# Shaping a nanobody against an Alicyclobacillus DUF3303 protein

The starting design is a 119-residue nanobody with no confidently predicted position on its target, a DUF3303 domain-containing protein from Alicyclobacillus. All structures and binding effects here come from computation, not laboratory measurement.

Target: MLFHVTARHDIDNCGMYNDEVRQALQEFLPTMPSRCQELDVKVHFAVAGHPDHVFYLLVEADDLTAICTLLCEVPMKQEFDIKPVRRVDRTNAIG

Starting binder: QVKLQESGGGLVQPGGSLRLSCASSVPLSDFDAHGWYRQAPGKQRELVAGILTDGDTRYADSVKGRFTISRDDAKNTVFLQMNSLTTEDTAVYYCNAIRFENLQFERYWGQGTQVTVSS

This is the structural model for those sequences.
């Protein structure tokens, strides 16, 4: 099942300027591929949204619980919006 | 090869002003954020001002209302306007750029420019 994730943070919690957040992310993020494998979560893409302090992800998992577990382990204060989605361009007809 | 080059430092009287420039060898849009840091003798390097690609800014409490960070994307240059300078602002000022790439924070530094505030 596909889910779209919007993950927002404010400037005070941004790894660009908060040294504690940046250090924690630098320790966590290299483990994220293994953690995704353990939780059976596939990340199709992850992008950052300028100018909004936001990440957008398309993820695949059997249920929302695995996605929530993964996202809550990220050592950064964020707010999440997670929606079930489906592909409408399975053959890349649009792009 | 990313290169950052500071200029505009020097000697100034208390209450005076300086404008620092940081020229980038690559477009500013190659980075996610830019900043100015400073280091006084015997002290740790500290963030003075930061600017994100979207123009959002952050300032150290000690410089709020006196310093202004800005960017000129056409000139690949980041500026720090420093007003109402005091002897406590005496330091080497470093330009910084940061990019989040491949799940890592990549940081780039200039060589620094000396600012000295004395009567």
């Amino acid at each position: 099942m596909l889910f779209h994730v919007t993950a927002r943070h404010d400037i005070d919690n941004c790894g660009m300027y908060n040294d504690e957040v940046r250090q924690a992310l630098q320790e966590f993020l290299p483990t994220m591929p293994s953690r995704c494998q353990e939780l059976d979560v596939k990340v199709h893409f992850a992008v950052a949204g300028h100018p909004d302090h936001v990440f957008y992800l398309l993820v695949e998992a059997d249920d929302l619980t695995a996605i929530c577990t993964l996202l809550c382990e990220v050592p950064m204060k964020q707010e999440f919006d997670i929606k079930p989605v489906r592909r409408v361009d399975r053959t890349n007809a649009i792009g | 090869q990313v290169k950052l080059q500071e200029s505009g430092g020097g000697l100034v009287q208390p209450g005076g002003s300086l404008r620092l420039s940081c020229a980038s060898s690559v477009p500013l849009s190659d980075f996610d954020a830019h900043g100015w840091y400073r280091q006084a003798p015997g002290k740790q390097r500290e963030l003075v001002a930061g600017i994100l690609t979207d123009g959002d800014t952050r300032y150290a409490d000690s410089v709020k209302g006196r310093f202004t960070i800005s960017r000129d994307d056409a000139k690949n240059t980041v500026f720090l306007q420093m007003n109402s300078l005091t002897t406590e602002d005496t330091a080497v000022y470093y330009c910084n750029a940061i990019r989040f790439e491949n799940l890592q924070f990549e940081r780039y530094w200039g060589q620094g420019t000396q600012v000295t505030v004395s009567s």

Numbering runs sequentially along each chain, without an antibody scheme. Each step makes replacements in the incumbent, the best design so far, and is compared with it. CDR1, CDR2 and CDR3 are the binder's variable loops.

## CDR2 and the end of CDR3

Q: What does I51M do in CDR2?

A: Predicted binding is reduced. Neither the branched isoleucine nor the flexible methionine gives a reliable pose, so no contacts explain the loss.

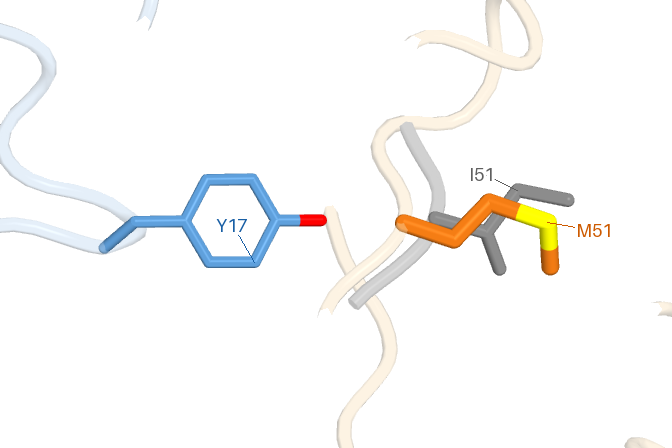
I51M near target Tyr17, with the old side chain gray, the new one orange and target residues blue. The close-ups each come from a single predicted structure, whose polar contacts are dashed; only those that persist from model to model count as bonds in the text.

Q: How does G50S fare next door?

A: It scores below the incumbent. Serine adds a small polar side chain, but the binder's placement stays uncertain, as does the cause.

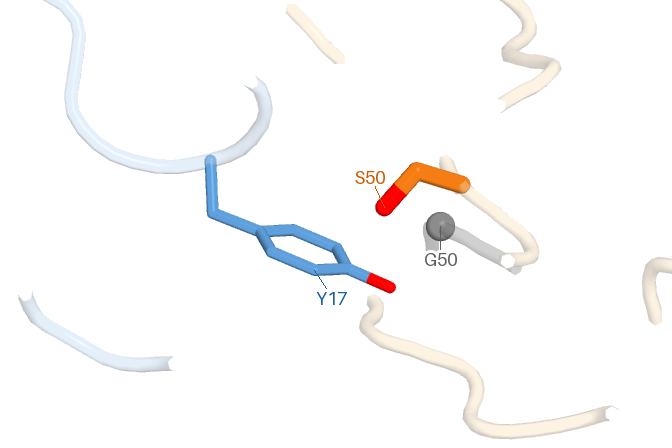
G50S near target Tyr17.

Q: What follows from D54F + R107E, in CDR2 and CDR3?

A: Predicted binding is improved, and the pair is kept. A confident pose appears, with Phe54 brushing target Pro51. Glu107 packs and forms a salt bridge with target Arg22, and hydrogen-bonds to target Gln26. The old arginine would plausibly repel Arg22, though neither replacement is tested alone.

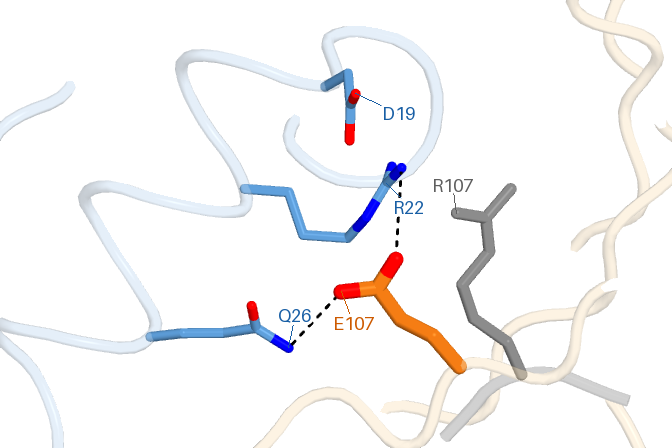
R107E with target Asp19, Arg22 and Gln26.

## CDR3 and the target's helical face

Q: What happens with I98M?

A: Predicted binding is essentially unchanged, so Ile98 stays. Both hydrophobic side chains rest on target Met16 and Arg22. In CDR2, Ile51 gains a backbone hydrogen bond to target Tyr17, while Asp56 loses its bonds to that residue and Leu52 leaves target Met16.

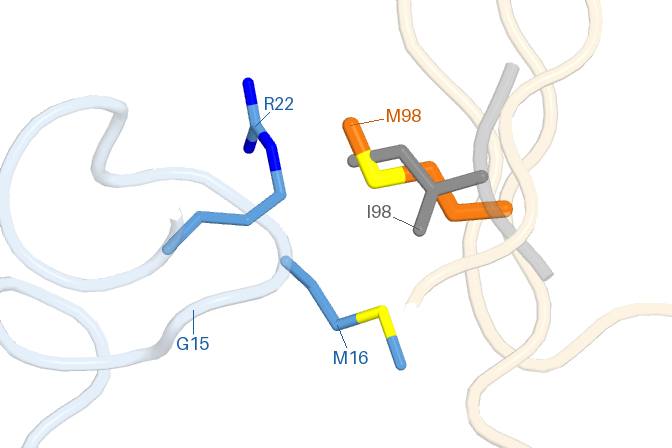
I98M with target Gly15, Met16 and Arg22.

Q: And with I98E + F100N?

A: The predicted loss is large, and the pose becomes uncertain. Ile98 had packed against target Met16 and Arg22, and Phe100 against Met16 and Leu29. Polar side chains probably suit this greasy patch poorly, but their separate effects are unknown.

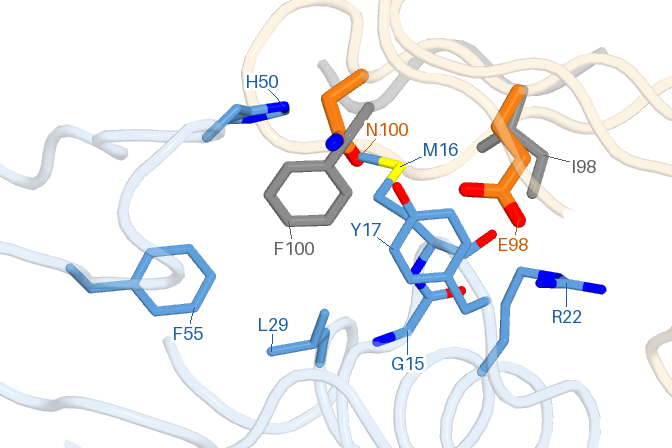
I98E + F100N laid onto the earlier pose, with target Met16, Arg22, Leu29 and Phe55.

Q: What does F105Y change?

A: The predicted effect is positive, and Tyr105 joins the incumbent. Like phenylalanine, it lies against target Gly15, Met16, Arg22, Leu25 and Gln26, with a backbone hydrogen bond to Gln26. Binder Phe100 now also reaches target Phe55. The added hydroxyl has no evident partner, so it may act indirectly.

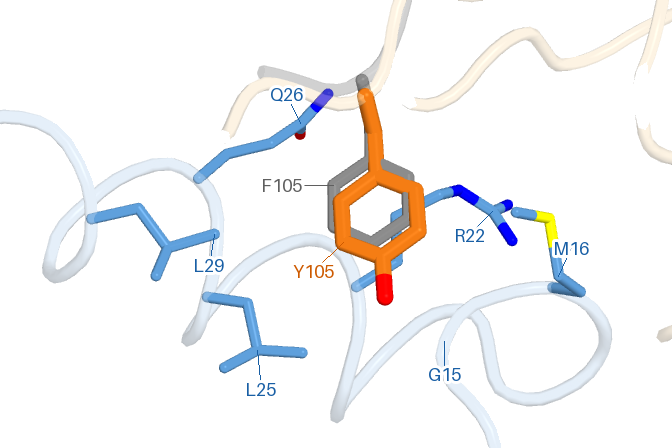
F105Y with target Gly15, Met16, Arg22, Leu25 and Gln26.

Q: How does I98G compare?

A: It scores far below the incumbent and has no dependable pose. Glycine removes the side chain that met target Met16 and Arg22. Since methionine is tolerated, hydrophobic bulk seems to matter more here than exact shape.

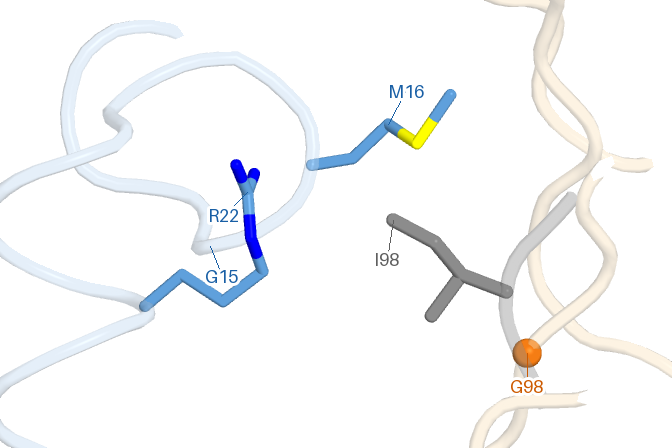
I98G with target Gly15, Met16 and Arg22.

## Around the target's Met16 and Tyr17

Q: What is the effect of L52Y in CDR2?

A: The variant is expected to be a weaker binder. Tyrosine keeps leucine's packing on target Met16 and Tyr17 and adds packing and a hydrogen bond with His53. However, its backbone bond to Tyr17 disappears, while binder Ile51 gains one. Binder Asp56 also loses its bonds to Tyr17, and framework Tyr37 its bond to target Arg22. The ring may displace its neighbours.

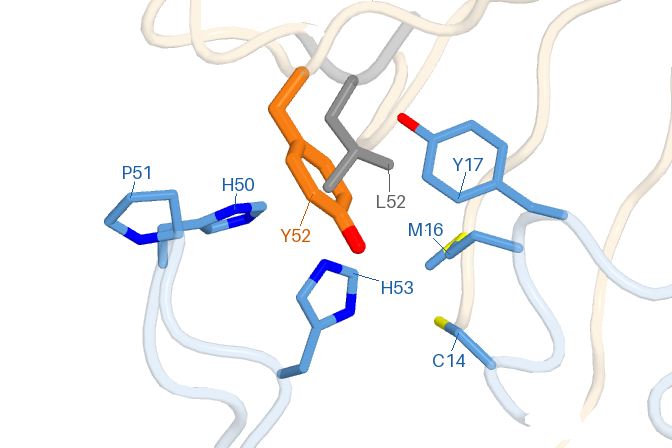
L52Y with target Met16, Tyr17 and His53.

Q: What comes of Y105Q in CDR3?

A: Predicted binding is sharply reduced, leaving no settled pose. Glutamine probably cannot replace the broad ring that spanned the target's Gly15–Met16 loop and the helix carrying Arg22, Leu25 and Gln26.

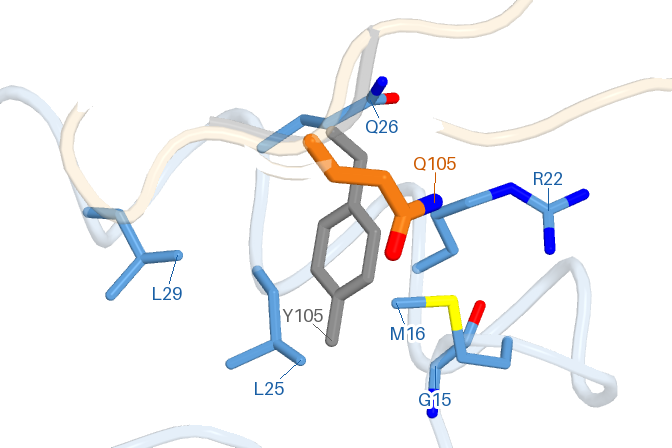
Y105Q laid onto the earlier pose, with target Met16, Arg22, Leu25 and Gln26.

Q: How does L52W fare?

A: The predicted effect is negative. Tryptophan reaches beyond target Met16 and Tyr17 to Cys14, His50 and His53, yet the hydrogen bonds from binder positions 37, 52 and 56 vanish, as with tyrosine. Wider packing apparently fails to repay them.

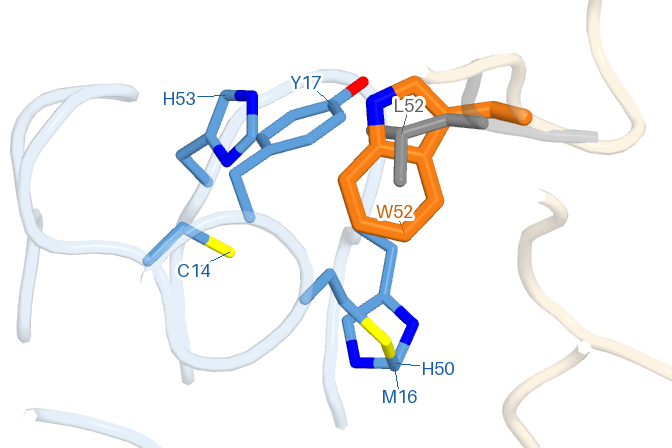
L52W with target Cys14, Met16, Tyr17, His50 and His53.

Q: What does D32M do in CDR1?

A: It brings a predicted loss. Methionine keeps aspartate's contact with target Met16 and adds packing and a backbone hydrogen bond with His50, which binder Leu52 now touches too. These added contacts leave the result unexplained.

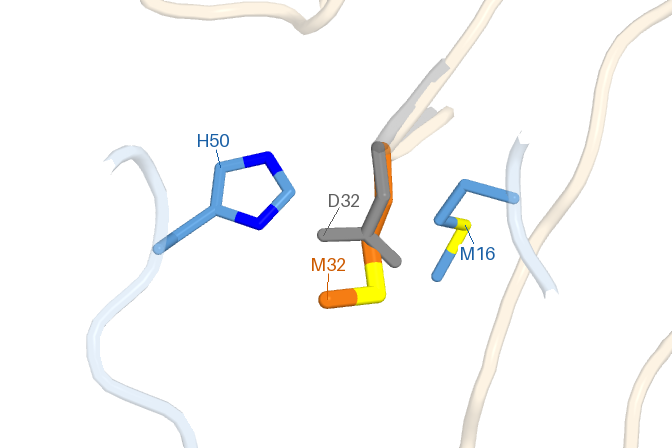
D32M with target Met16 and His50.

## The middle of CDR3

Q: What happens with F100D + L103R?

A: This design is expected to be a much weaker binder and cannot be placed confidently. Phe100 had nestled among target Met16, Leu29, His50 and Phe55, while Leu103 grazed Leu29. Charges probably fit these largely nonpolar surroundings badly, though either replacement could be responsible.

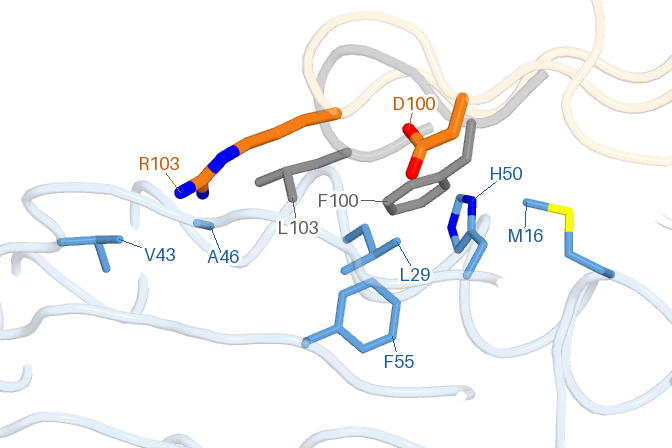
F100D + L103R laid onto the earlier pose, with target Met16, Leu29, His50 and Phe55.

Q: What about L103M?

A: Predicted binding is improved, and Met103 is carried forward. Leucine only skimmed target Leu29, whereas methionine lightly touches target Leu29, Met32 and Ala46. Binder Gln104 also settles against target Pro30. A longer, flexible nonpolar chain may fit this edge better.

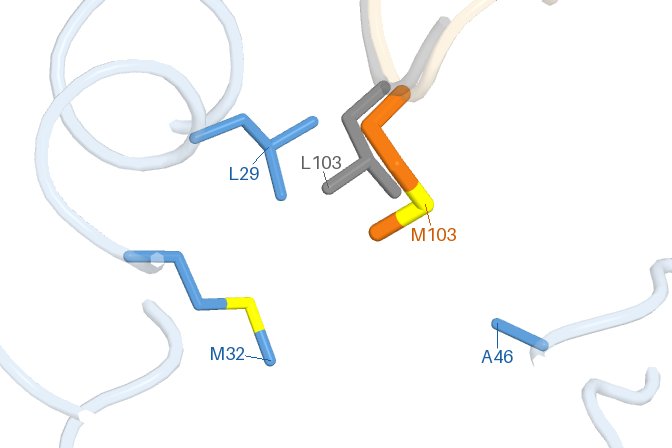
L103M with target Leu29, Met32 and Ala46.

## The three loops together

Q: What results from L52R + Q104E?

A: The pair scores below the incumbent. Arg52 hydrogen-bonds to target His53 and the backbone of target Pro51 and Asp52, but gives up leucine's packing on Met16 and Pro51. Glu104 loses glutamine's contact with target Pro30. Binder Tyr37 gains a bond to target Tyr17's backbone, while binder Asp32 and Phe100 leave target His50. The lost packing may outweigh the new bonds.

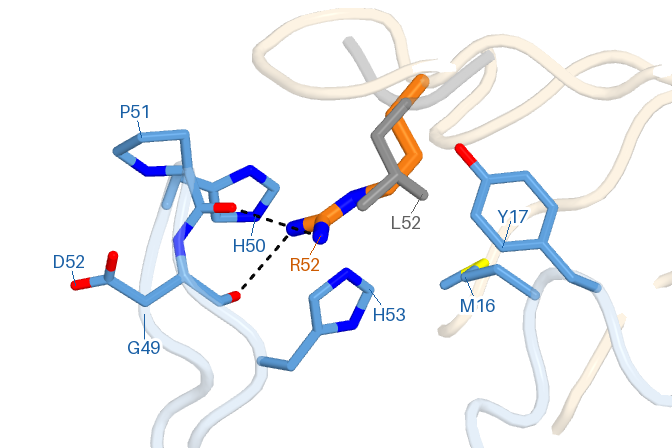
L52R with target Met16, Tyr17, Pro51, Asp52 and His53.

Q: How does D32Q + G50L compare?

A: The predicted effect is strongly negative, with no reliable pose. Asp32 had rested on target Met16 and His50, and Gly50 lay just within reach of target Tyr17. Leucine might crowd that spot, but the glutamine could also be at fault.

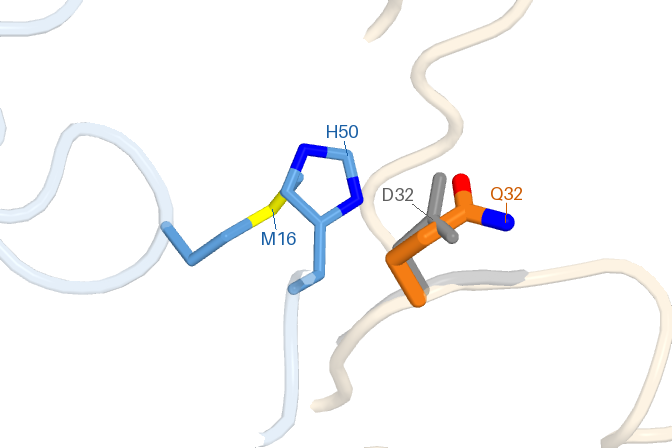
D32Q laid onto the earlier pose, with target Met16 and His50.

Q: What does L52I + R58K do in CDR2?

A: It gives a predicted gain and becomes the incumbent. Ile52 retains packing on target Met16, Tyr17 and Pro51 and the backbone bond to Tyr17, while trading His53 for His50. Lys58, like arginine, packs against target Ile11 and Tyr17 and forms a salt bridge with Asp12. Both preserve the local chemistry, and neither can be credited alone.

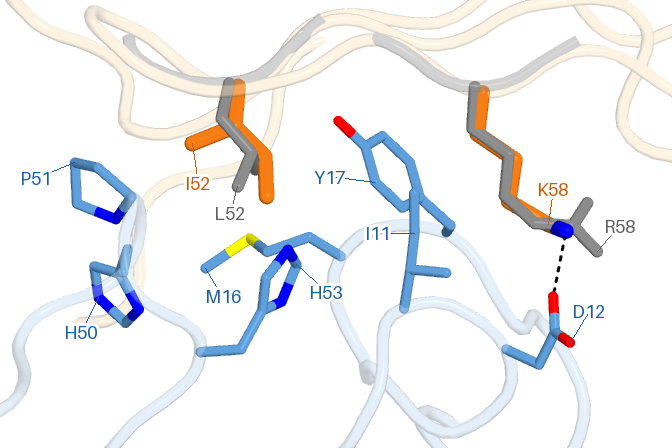
L52I + R58K with target Ile11, Asp12, Met16, Tyr17 and His50.

Q: What follows from I51N + Y105T?

A: Predicted binding is reduced. Asn51, like isoleucine, only grazes target Tyr17. Thr105 keeps the backbone bond to target Gln26 but packs against Arg22 alone, and binder Gln104 leaves target Pro30. Losing the ring is a plausible cause, though Asn51 may contribute.

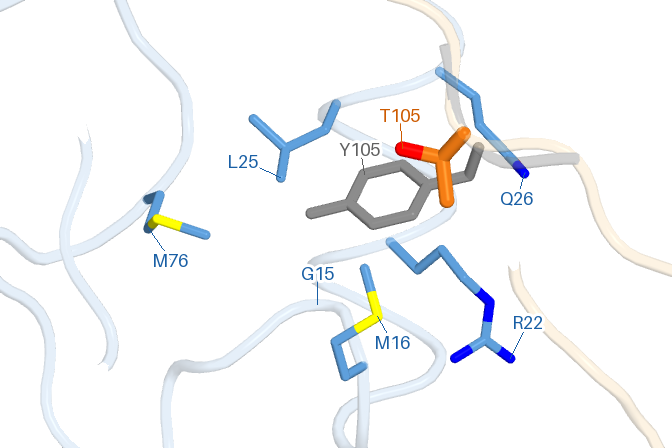
Y105T with target Gly15, Met16, Arg22, Leu25 and Gln26.

Q: What happens with K58R + Y105F?

A: Restoring these two starting residues causes a large predicted loss. Both keep the same target partners, so local contacts do not explain its size. Elsewhere, binder Ile52 loses its backbone bond to target Tyr17, Asp56 stops packing on target His53, and Phe100 trades target His50 for Met16. The direction agrees with the earlier predicted preference for Tyr105, but Arg58's share is unknown.

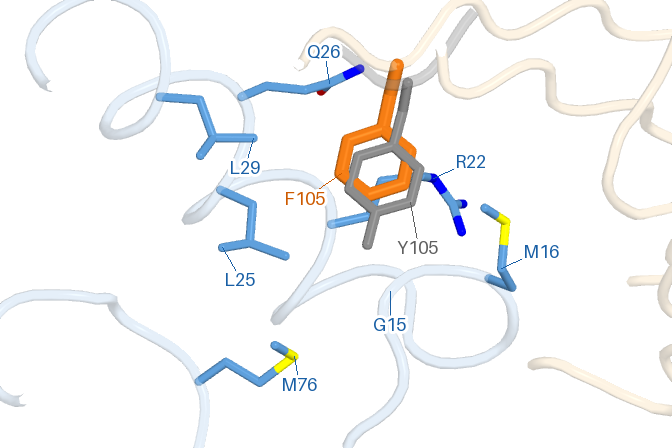
Y105F with target Gly15, Met16, Arg22, Leu25 and Gln26.

## The whole interface

The best design carries L52I + D54F + R58K + L103M + F105Y + R107E. It has a confidently modelled interface and is expected to be a much stronger binder than the start.

Final binder: QVKLQESGGGLVQPGGSLRLSCASSVPLSDFDAHGWYRQAPGKQRELVAGIITFGDTKYADSVKGRFTISRDDAKNTVFLQMNSLTTEDTAVYYCNAIRFENMQYEEYWGQGTQVTVSS

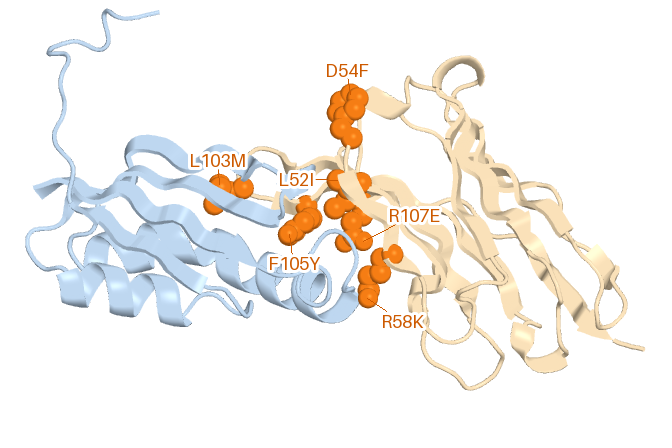
The final complex, with the target pale blue, the binder pale orange and side chains that differ from the start as orange spheres.

The predictions favor a binder that surrounds the target's Met16–Tyr17 loop and covers the adjoining helix. In CDR3, that means hydrophobic bulk at 98 against target Met16 and Arg22, phenylalanine at 100 against Leu29, His50 and Phe55, and tyrosine at 105 spanning loop and helix. Methionine is preferred to leucine at 103, although it makes no firm contact in the final model.

In CDR2, the favored design has a medium-sized aliphatic residue at 52, with binder Asp56 hydrogen-bonding to target Tyr17. Complementary charges flank this core: binder Lys58 pairs with target Asp12, framework Arg45 with target Asp19, and Glu107 with target Arg22, despite lying near the like-charged Asp19.

The predictions argue against large aromatic rings at binder position 52, glycine at 98, and polar or charged substitutes for the CDR3 residues that pack at 98, 100 and 105, though several were tried only in pairs. They also favor leaving binder Asp32, Gly50 and Ile51 as they are. Extra contacts alone do not ensure a predicted gain, particularly when the hydrogen bonds around target Tyr17 are lost in exchange.